A binder at this site has to solve two chemical problems at once: covering a greasy patch where a helix meets neighbouring loops, and replacing the water it strips from the polar groups around that patch. The target is a DUF4262 domain-containing protein from Streptomyces, possibly just one domain of it, and the binder is a nanobody. Nothing here has been measured: all structures and binding effects are computational predictions.

Target sequence: MTRHDRYLQRLAEQVAARGYAVPHIFPVPDSGQPPYAYTVGLHVTHGYELAFSGLPGIASDVLGLLAEALAERGTTPAEGLAVDGLLHDGYSIRLRPVSDSARFPVIGALFPDLPALPAIWQALWPDPGHRFPGDADCRTTAAAQALL

Starting nanobody: EVQLQASGGGLVQAGGSLRLSCAASGRTLSTAAMAWFRQAPGKEREFVTAISGSDGSTSYTDSVKGRFTISRDNAKNTVYLEMNSLKPEDTAVYYCATPLLKTRLDIELEDQYAYWGQGTQVTVSS

The two are predicted to dock like this:
């Protein structure tokens, strides 16, 4: 069994034990791409998966807290939806639909019988001025947070 | 808008002292953690010290324990770093930072911090 197969097996065990796993992807050094993380298996309870680019030290916590908040509030993700209460000082997470599904191969690897890939929503984090990637004058660079 | 302004750096002789300040606007420091990191030439940025927002507990990297003291003045919305018995190895750009997420913080991990001040240079001559 390869190291990749052992890794996938550990993720499958996390899905079985708690309902989802959160793989972390660390792109090749010097690629200009930040690390990212995403849920695998959350679609079983929520109908979608979540993703987060940058800030690898908090990614799992953000995704877990966001999943809990969305479920508790009965909120369905939508483009531009703001989720309050997770960040200091009235800062919000903003949701956007993922455009590049090829970056999420573990979903299909762990759920090979899915008829279609579930919707994937990226949780965007704000710059100090409450701006997000794609907004005018946002100070967060593509190297810090990529649009997935 | 959160802005952090670090100041108080300079050139000092070994064994000397400096006091760094990090003034915040757009964030109330009595409820948010604040940390100091430093980056020496050719090295990765490293944790120095942090103060928790809610209970005021402090953490220090081993190389500065007993020499550096972090404190907070809530009235001025400012965090201080008192640096005593400075060594040439303390030479670095010092950055202050504050976290994005309000729960589940490991205040020593650099990745917990999304908002950073401009650095202030500390140079300790032998």
């Amino acid at each position: 069994m390869t190291r990749h197969d052992r890794y996938l097996q550990r993720l499958a065990e996390q899905v079985a034990a708690r309902g989802y796993a959160v793989p972390h992807i660390f792109p090749v050094p010097d690629s200009g791409q930040p690390p990212y993380a995403y849920t695998v298996g959350l679609h079983v309870t929520h109908g979608y998966e979540l993703a987060f680019s940058g800030l690898p030290g908090i990614a799992s916590d953000v995704l877990g807290l966001l999943a809990e908040a969305l479920a508790e509030r009965g909120t369905t993700p939508a483009e531009g939806l703001a989720v309050d209460g997770l960040l200091h000082d009235g800062y919000s997470i903003r949701l956007r639909p993922v455009s590049d599904s090829a970056r999420f191969p573990v979903i299909g690897a762990l759920f090979p019988d899915l008829p279609a890939l579930p919707a994937i929503w990226q949780a965007l984090w704000p710059d100090p001025g409450h701006r997000f990637p794609g907004d005018a004058d946002c100070r967060t660079t593509a190297a810090a947070q990529a649009l997935l | 808008e959160v802005q952090l302004q670090a100041s108080g750096g300079g050139l000092v002789q070994a064994g000397g002292s400096l006091r760094l300040s990090c003034a915040a606007s757009g964030r109330t420091l009595s409820t948010a953690a604040m940390a100091w990191f430093r980056q020496a030439p050719g090295k990765e940025r490293e944790f120095v010290t942090a103060i928790s927002g809610s209970d005021g507990s402090t953490s220090y990297t081993d190389s500065v324990k007993g020499r550096f003291t972090i404190s907070r003045d809530n009235a001025k919305n400012t965090v201080y770093l008192e640096m005593n018995s400075l060594k040439p190895e303390d030479t670095a750009v010092y950055y202050c930072a504050t976290p994005l997420l309000k729960t589940r913080l490991d205040i020593e991990l650099e990745d917990q911090y999304a908002y950073w001040g401009q650095g202030t240079q500390v140079t300790v001559s032998s």

Residues are numbered sequentially along each chain, without an antibody numbering scheme. Initially, the nanobody's CDR3 loop rests Leu100 and Leu101 on the patch, which includes target Ile58, Val62, Leu65 and Leu87. Its CDR1 loop lies beside target His88 and Asp89. Each step mutates the baseline, meaning the best nanobody so far, and is compared with it.

## Step 1: G26S, L100D, L101V

On a quick pass, G26S, L100D and L101V seem to hurt predicted binding. In the baseline, binder Leu100 touches target Ile58, Leu87 and Trp125, Leu101 spreads across the helix, and Gly26 only grazes target Asp89. The variant has no reliable docked position, so its contacts are unknown. Putting a charge in an oily site while shortening its neighbour is plausibly costly.

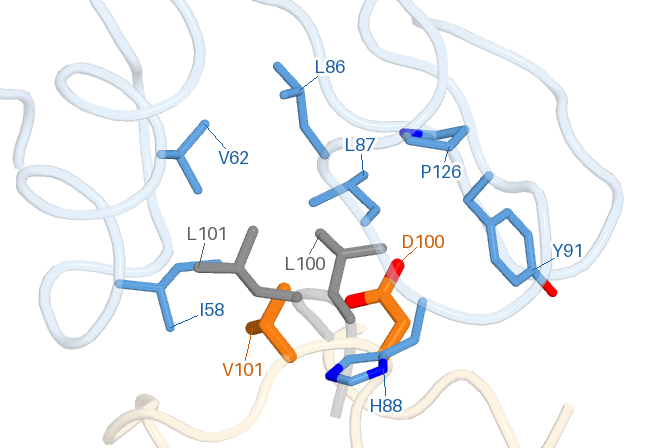
L101V and L100D near target Ile58, Val62 and Leu87, with old side chains gray, new ones orange and target residues blue. Here and below, any dashes link polar atoms that lie close in one sampled model; the text follows the consensus of the predictions, so the two can differ.

## Step 2: P99V, I107L, Q112K

The takeaway for P99V, I107L and Q112K is that predicted binding improves greatly. Binder Lys112 keeps glutamine's hydrogen bond to the target's Gly57 backbone but drops its contact with Ile58. Position 99 still just brushes target His88, and 107 has no lasting contact.

Elsewhere, binder Thr31 gains hydrogen bonds to His88, Arg27 shifts from His88 to target His130, and the N-terminus loses some contacts. Removing a rigid proline may let the loops resettle, but no mutation can be credited alone. All three enter the baseline.

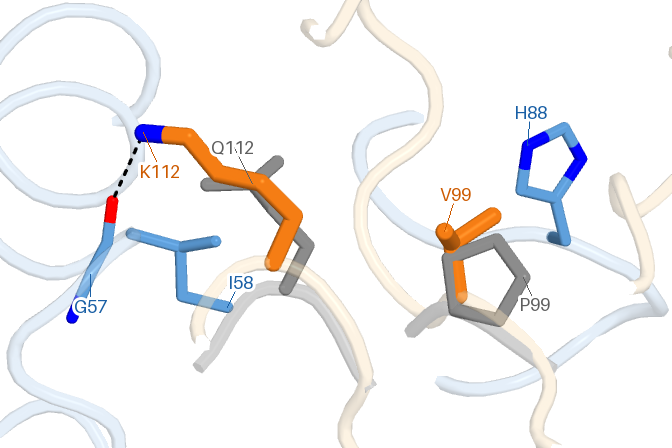
Q112K and P99V with target Gly57, Ile58 and His88.

## Step 3: T31D, L100D, K102W

T31D, L100D and K102W appear to impair predicted binding severely, leaving no trustworthy model of the complex. Binder Thr31 hydrogen-bonds to target His88 and Asp89, so aspartate there could meet a like charge. Asp100 again replaces a greasy contact, and tryptophan adds bulk where binder Lys102 lies against target Leu87 and His88.

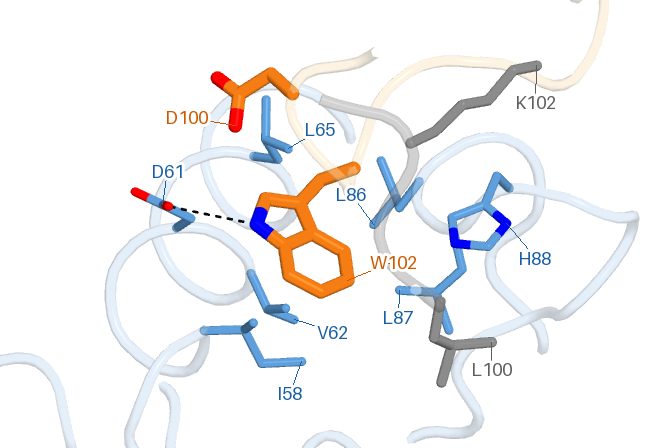
K102W and L100D with target Leu86, Leu87 and His88.

## Step 4: R27Y, L29M, A32Y

If the binder undergoes R27Y, L29M and A32Y, its complex is predicted to form far less readily. In the baseline, Arg27 hydrogen-bonds to target His130, Leu29 skims Asp89, and Ala32 sits against His88. Tyrosine may be too large for that last space, although no dependable pose emerges to confirm it.

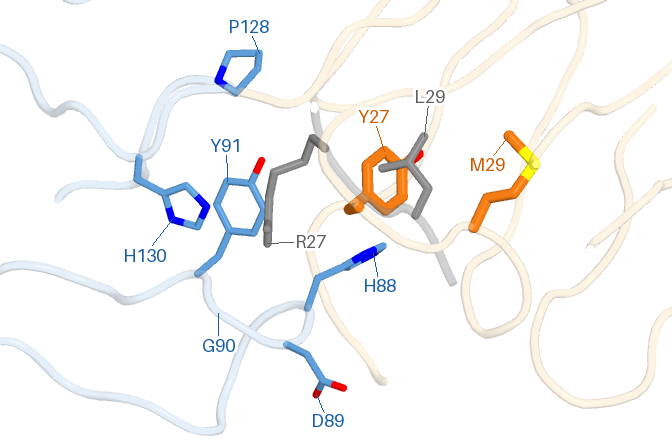
R27Y and L29M with target Asp89, Tyr91 and His130.

## Step 5: K102D, L105F, Y115V

At first look, K102D, L105F and Y115V seem very harmful to predicted binding, and the docking becomes uncertain. Binder Tyr115 lies against target Tyr91, Asp127 and Pro128 and hydrogen-bonds to the backbone of Pro126 and Asp127. Valine offers neither its ring nor its hydroxyl. The charge reversal at 102 and extra bulk at the marginal position 105 could also contribute.

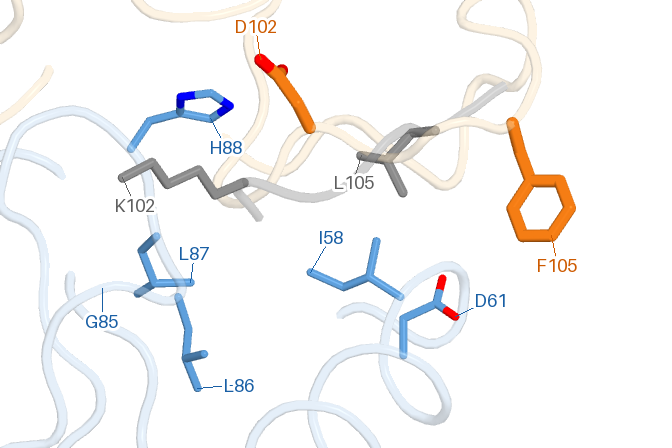
K102D and L105F, overlaid on the earlier pose, with target Asp61, Leu86 and Leu87.

## Step 6: A32G, R104K, K112Q

For A32G, R104K and K112Q, the upshot is that computed binding deteriorates sharply. Binder Gly32 only brushes target His88 and Asp89, whereas alanine rested on His88. Neither residue at 104 holds a contact, and Gln112 still bonds to the target's Gly57 backbone. These small differences do not explain so large a drop, though position 112 does lose its charge.

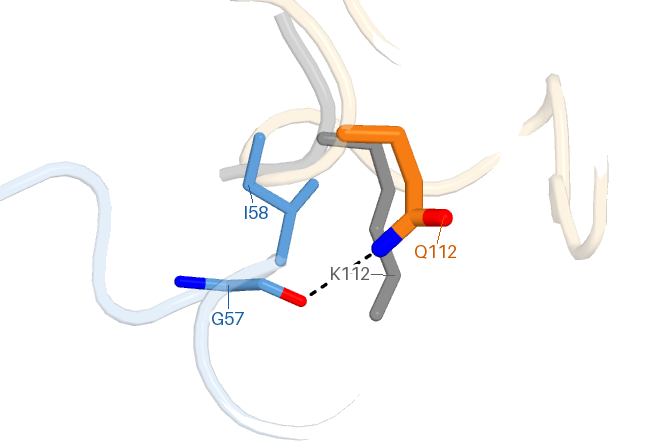
K112Q with target Gly57 and Ile58.

## Step 7: L29I, S30A, K112R

L29I, S30A and K112R appear to weaken predicted binding greatly, with no convincing placement on the target. Binder Leu29 and Ser30 make only glancing contact with target Asp89, while Lys112 bonds to Gly57. Arginine preserves the charge but has a broader tip. The baseline contacts do not reveal why such mild substitutions cost so much.

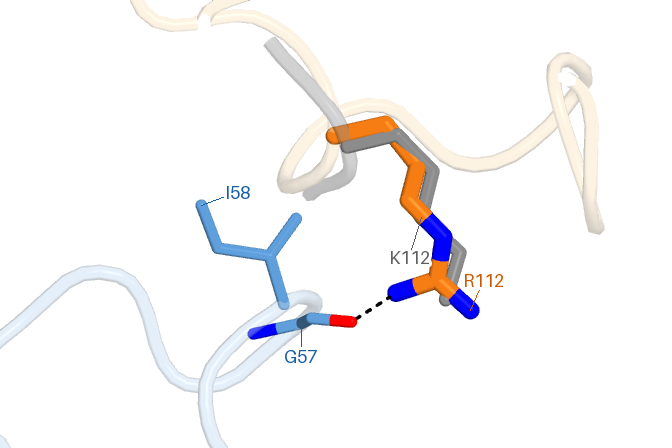
K112R beside target Gly57 and Ile58.

## Step 8: R27L, T31H, L100M

With R27L, T31H and L100M, the complex is expected to form much less readily, and its geometry is unresolved. Leucine cannot reproduce binder Arg27's hydrogen bond to target His130, and histidine may crowd the polar contacts at 31. Methionine remains hydrophobic but is more flexible than binder Leu100, which fits against target Leu87, Tyr91 and Trp125.

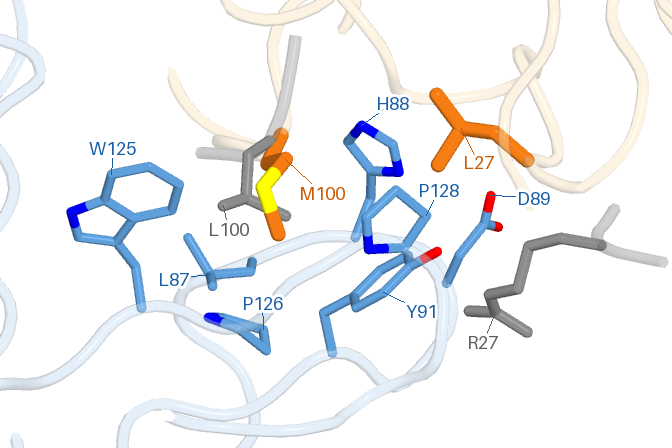
L100M and R27L with target Leu87, Tyr91 and Trp125.

## Step 9: T28R, L101F, L105V

A quick pass on T28R, L101F and L105V suggests a heavy loss of predicted binding, without a credible pose. Binder Thr28 and Leu105 are peripheral, but Leu101 nestles among target Ile58, Asp61, Val62 and Leu65. That makes phenylalanine the leading suspect: a flat, rigid ring may not suit a surface that accommodates leucine.

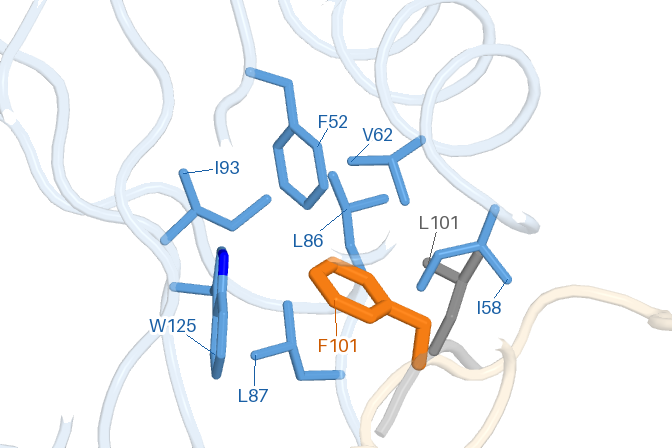
L101F with target Ile58, Val62 and Leu87.

## Step 10: L101V, K102I, K112H

The takeaway for L101V, K102I and K112H is that modelled binding deteriorates badly. The variant cannot be placed with confidence. Binder residues 100 and 102 normally pair their backbones with target His88 and Leu86, and side chains that branch close to the backbone might disturb this stretch. Valine also shortens the reach of 101, while histidine may miss target Gly57.

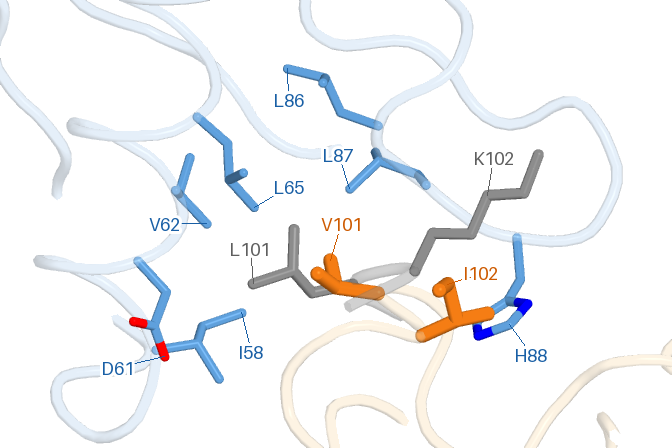
L101V and K102I, overlaid on the earlier pose, with target Val62, Leu65 and Leu87.

## Step 11: T31S, A32G, E108R

T31S, A32G and E108R appear to improve predicted binding. Binder Ser31 keeps threonine's hydrogen bonds to target His88 and Asp89 and adds one to the Asp89 backbone. Gly32 makes only light contact, and position 108 has no persistent partner before or after.

Removing two methyl groups may let CDR1 settle closer, and arginine could complement the target's acidic residues from a distance. A32G also featured in the unfavourable step 6, so it guarantees nothing alone. All three mutations carry forward.

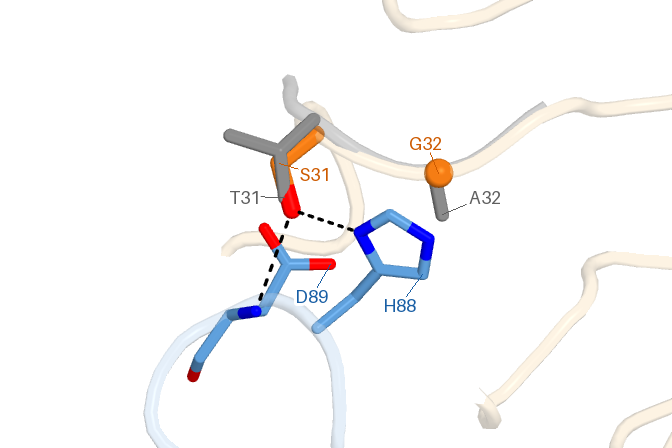
T31S and A32G with target His88 and Asp89.

## Step 12: G32L, L101F, Y115V

If the binder takes on G32L, L101F and Y115V, the complex is predicted to form far less readily. No reliable arrangement emerges. Leucine at 32 could crowd target His88, phenylalanine again reshapes the helix contact, and valine removes the tyrosine that reaches the target's Pro126 loop. Any of these might suffice.

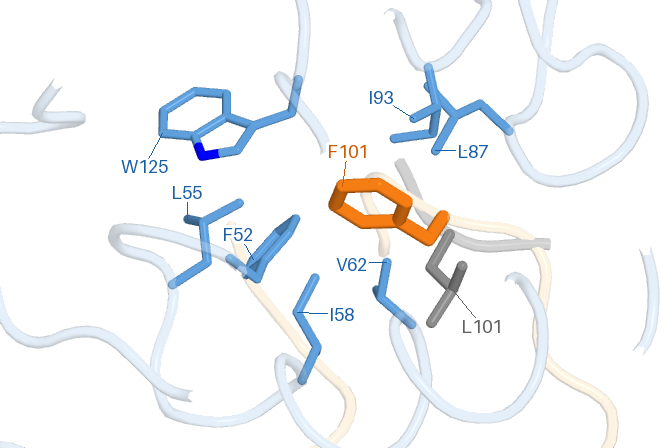
L101F with target Phe52, Ile58, Val62 and Leu87.

## Step 13: G32D, L105I, D111Q

On first inspection, G32D, L105I and D111Q seem to hurt computed binding badly, leaving the pose in doubt. Binder Gly32 lies close to target Asp89, so aspartate could bring both crowding and repulsion. Binder Asp111 touches target Gly57 and Leu105 grazes Ile58 and Asp61, but the effects of replacing them cannot be separated.

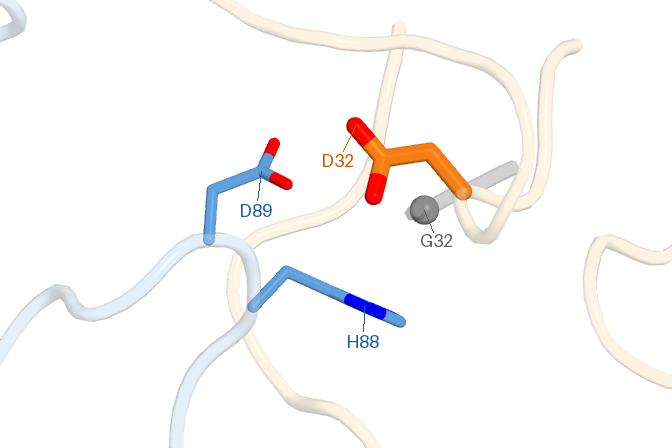
G32D beside target His88 and Asp89.

## Step 14: S31L, K102M, L105Y

The verdict on S31L, K102M and L105Y is that predicted binding falls steeply, with no well-defined complex. Leucine lacks the hydroxyl that binder Ser31 offers target His88 and Asp89, and might leave them shielded from water without a partner. Methionine keeps roughly lysine's shape at 102 but loses its charge, while tyrosine enlarges a marginal contact.

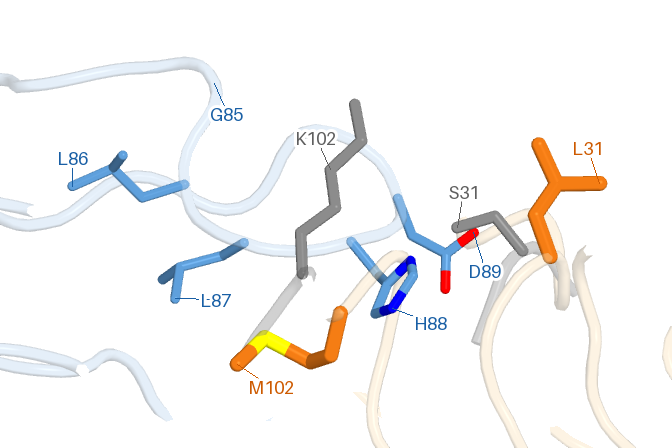
K102M and S31L, overlaid on the earlier pose, with target Leu86, His88 and Asp89.

## Step 15: G32N, L100A, L101I

G32N, L100A and L101I appear to impair modelled binding severely, and the docking is again unreliable. Alanine gives up most of the surface that binder Leu100 presents to target Leu87, Tyr91 and Trp125. Isoleucine matches Leu101 in size but branches differently, so it may fit the helix poorly. Asparagine adds bulk near target His88.

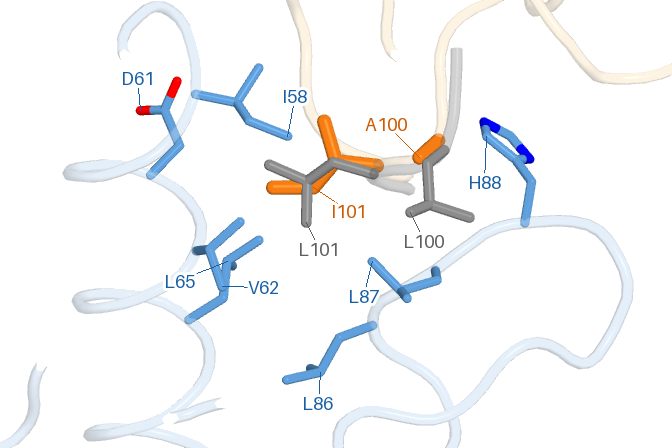
L101I and L100A with target Ile58, Val62 and Leu87.

## Step 16: L29F, S31T, K112Q

Given L29F, S31T and K112Q, the complex is expected to form much less readily. Binder Phe29 touches target Tyr91, as leucine does, and Gln112 retains the Gly57 bond. Thr31 still bonds to target Asp89 but loses His88.

Elsewhere, binder Glu1 loses its salt bridge to target Arg139, and CDR3 rearranges its helix contacts, with Arg104 gaining as Leu101 and Thr103 lose. Both variants carrying K112Q fare poorly, hinting that lysine supplies more than a hydrogen bond.

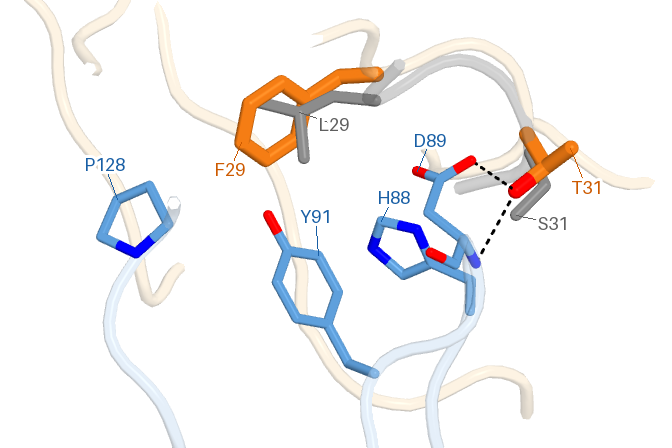
S31T and L29F with target His88, Asp89 and Tyr91.

## Step 17: V99L, T103I, Y115F

A quick look at V99L, T103I and Y115F points to much weaker predicted binding. Binder Leu99 remains marginal, and Ile103 touches target Asp61 as well as Leu65. Phe115 preserves the ring contacts but loses the hydrogen bonds to the target's Pro126 and Asp127 backbone. The missing hydroxyl is a likely cause, although CDR1 also sheds contacts with target His130, Tyr91 and Asp89.

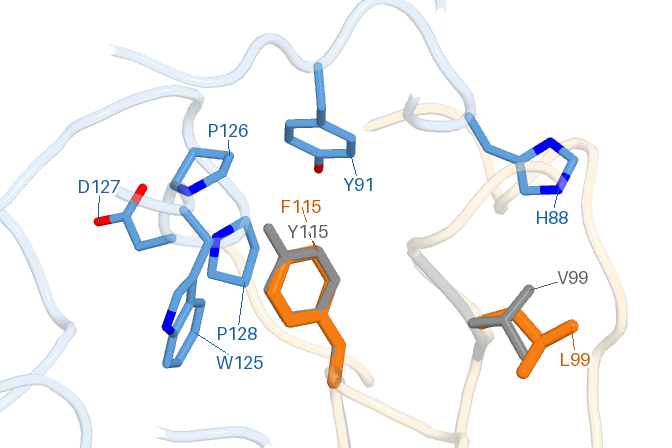
Y115F and V99L with target His88, Pro126, Asp127 and Pro128.

## Step 18: L100Y, A114L, Y115F

The takeaway for L100Y, A114L and Y115F is that predicted binding deteriorates greatly, with no dependable pose. Tyrosine may overfill binder Leu100's space beside target Trp125, and leucine may be too large where binder Ala114 meets target Leu55. The hydroxyl at 115 is missing again.

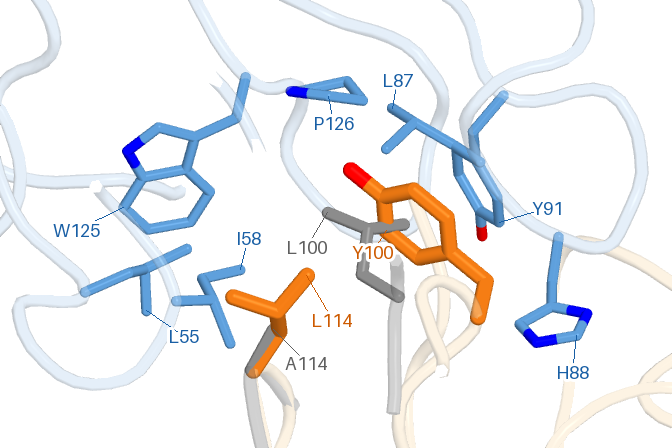
L100Y and A114L, overlaid on the earlier pose, with target Leu55, Leu87 and Trp125.

## What the target wants

The best design overall comes from step 11 and carries T31S, A32G, P99V, I107L, E108R and Q112K. It has a confidently modelled interface and is predicted to bind far better than the starting nanobody.

Final nanobody: EVQLQASGGGLVQAGGSLRLSCAASGRTLSSGAMAWFRQAPGKEREFVTAISGSDGSTSYTDSVKGRFTISRDNAKNTVYLEMNSLKPEDTAVYYCATVLLKTRLDLRLEDKYAYWGQGTQVTVSS

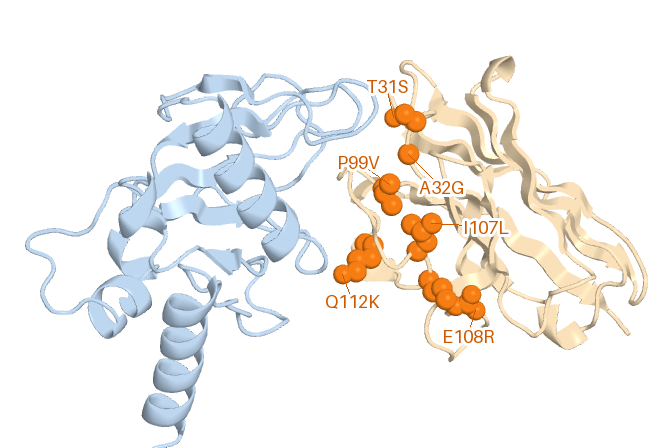
The whole final complex, with the target pale blue, the binder pale orange and side chains that differ from the start as orange spheres.

Because mutations always came in threes, preferences at single positions are inferences. The predictions favor leucine at binder positions 100 and 101, covering target Leu87, Tyr91, Trp125 and the helix, with the backbones of 100 and Lys102 paired to target His88 and Leu86.

Around this core they favor well-placed polar groups: Ser31 at target His88 and Asp89, Arg27 at target His130, Lys112 at target Gly57, and Tyr115, with both ring and hydroxyl, at the target's Pro126 loop. Binder position 32 seems best kept tiny.

They disfavor changing the size, branching or charge of the core leucines, putting bulky or acidic residues at 31 and 32, and replacing Lys102, Lys112 or Tyr115, even with close chemical relatives.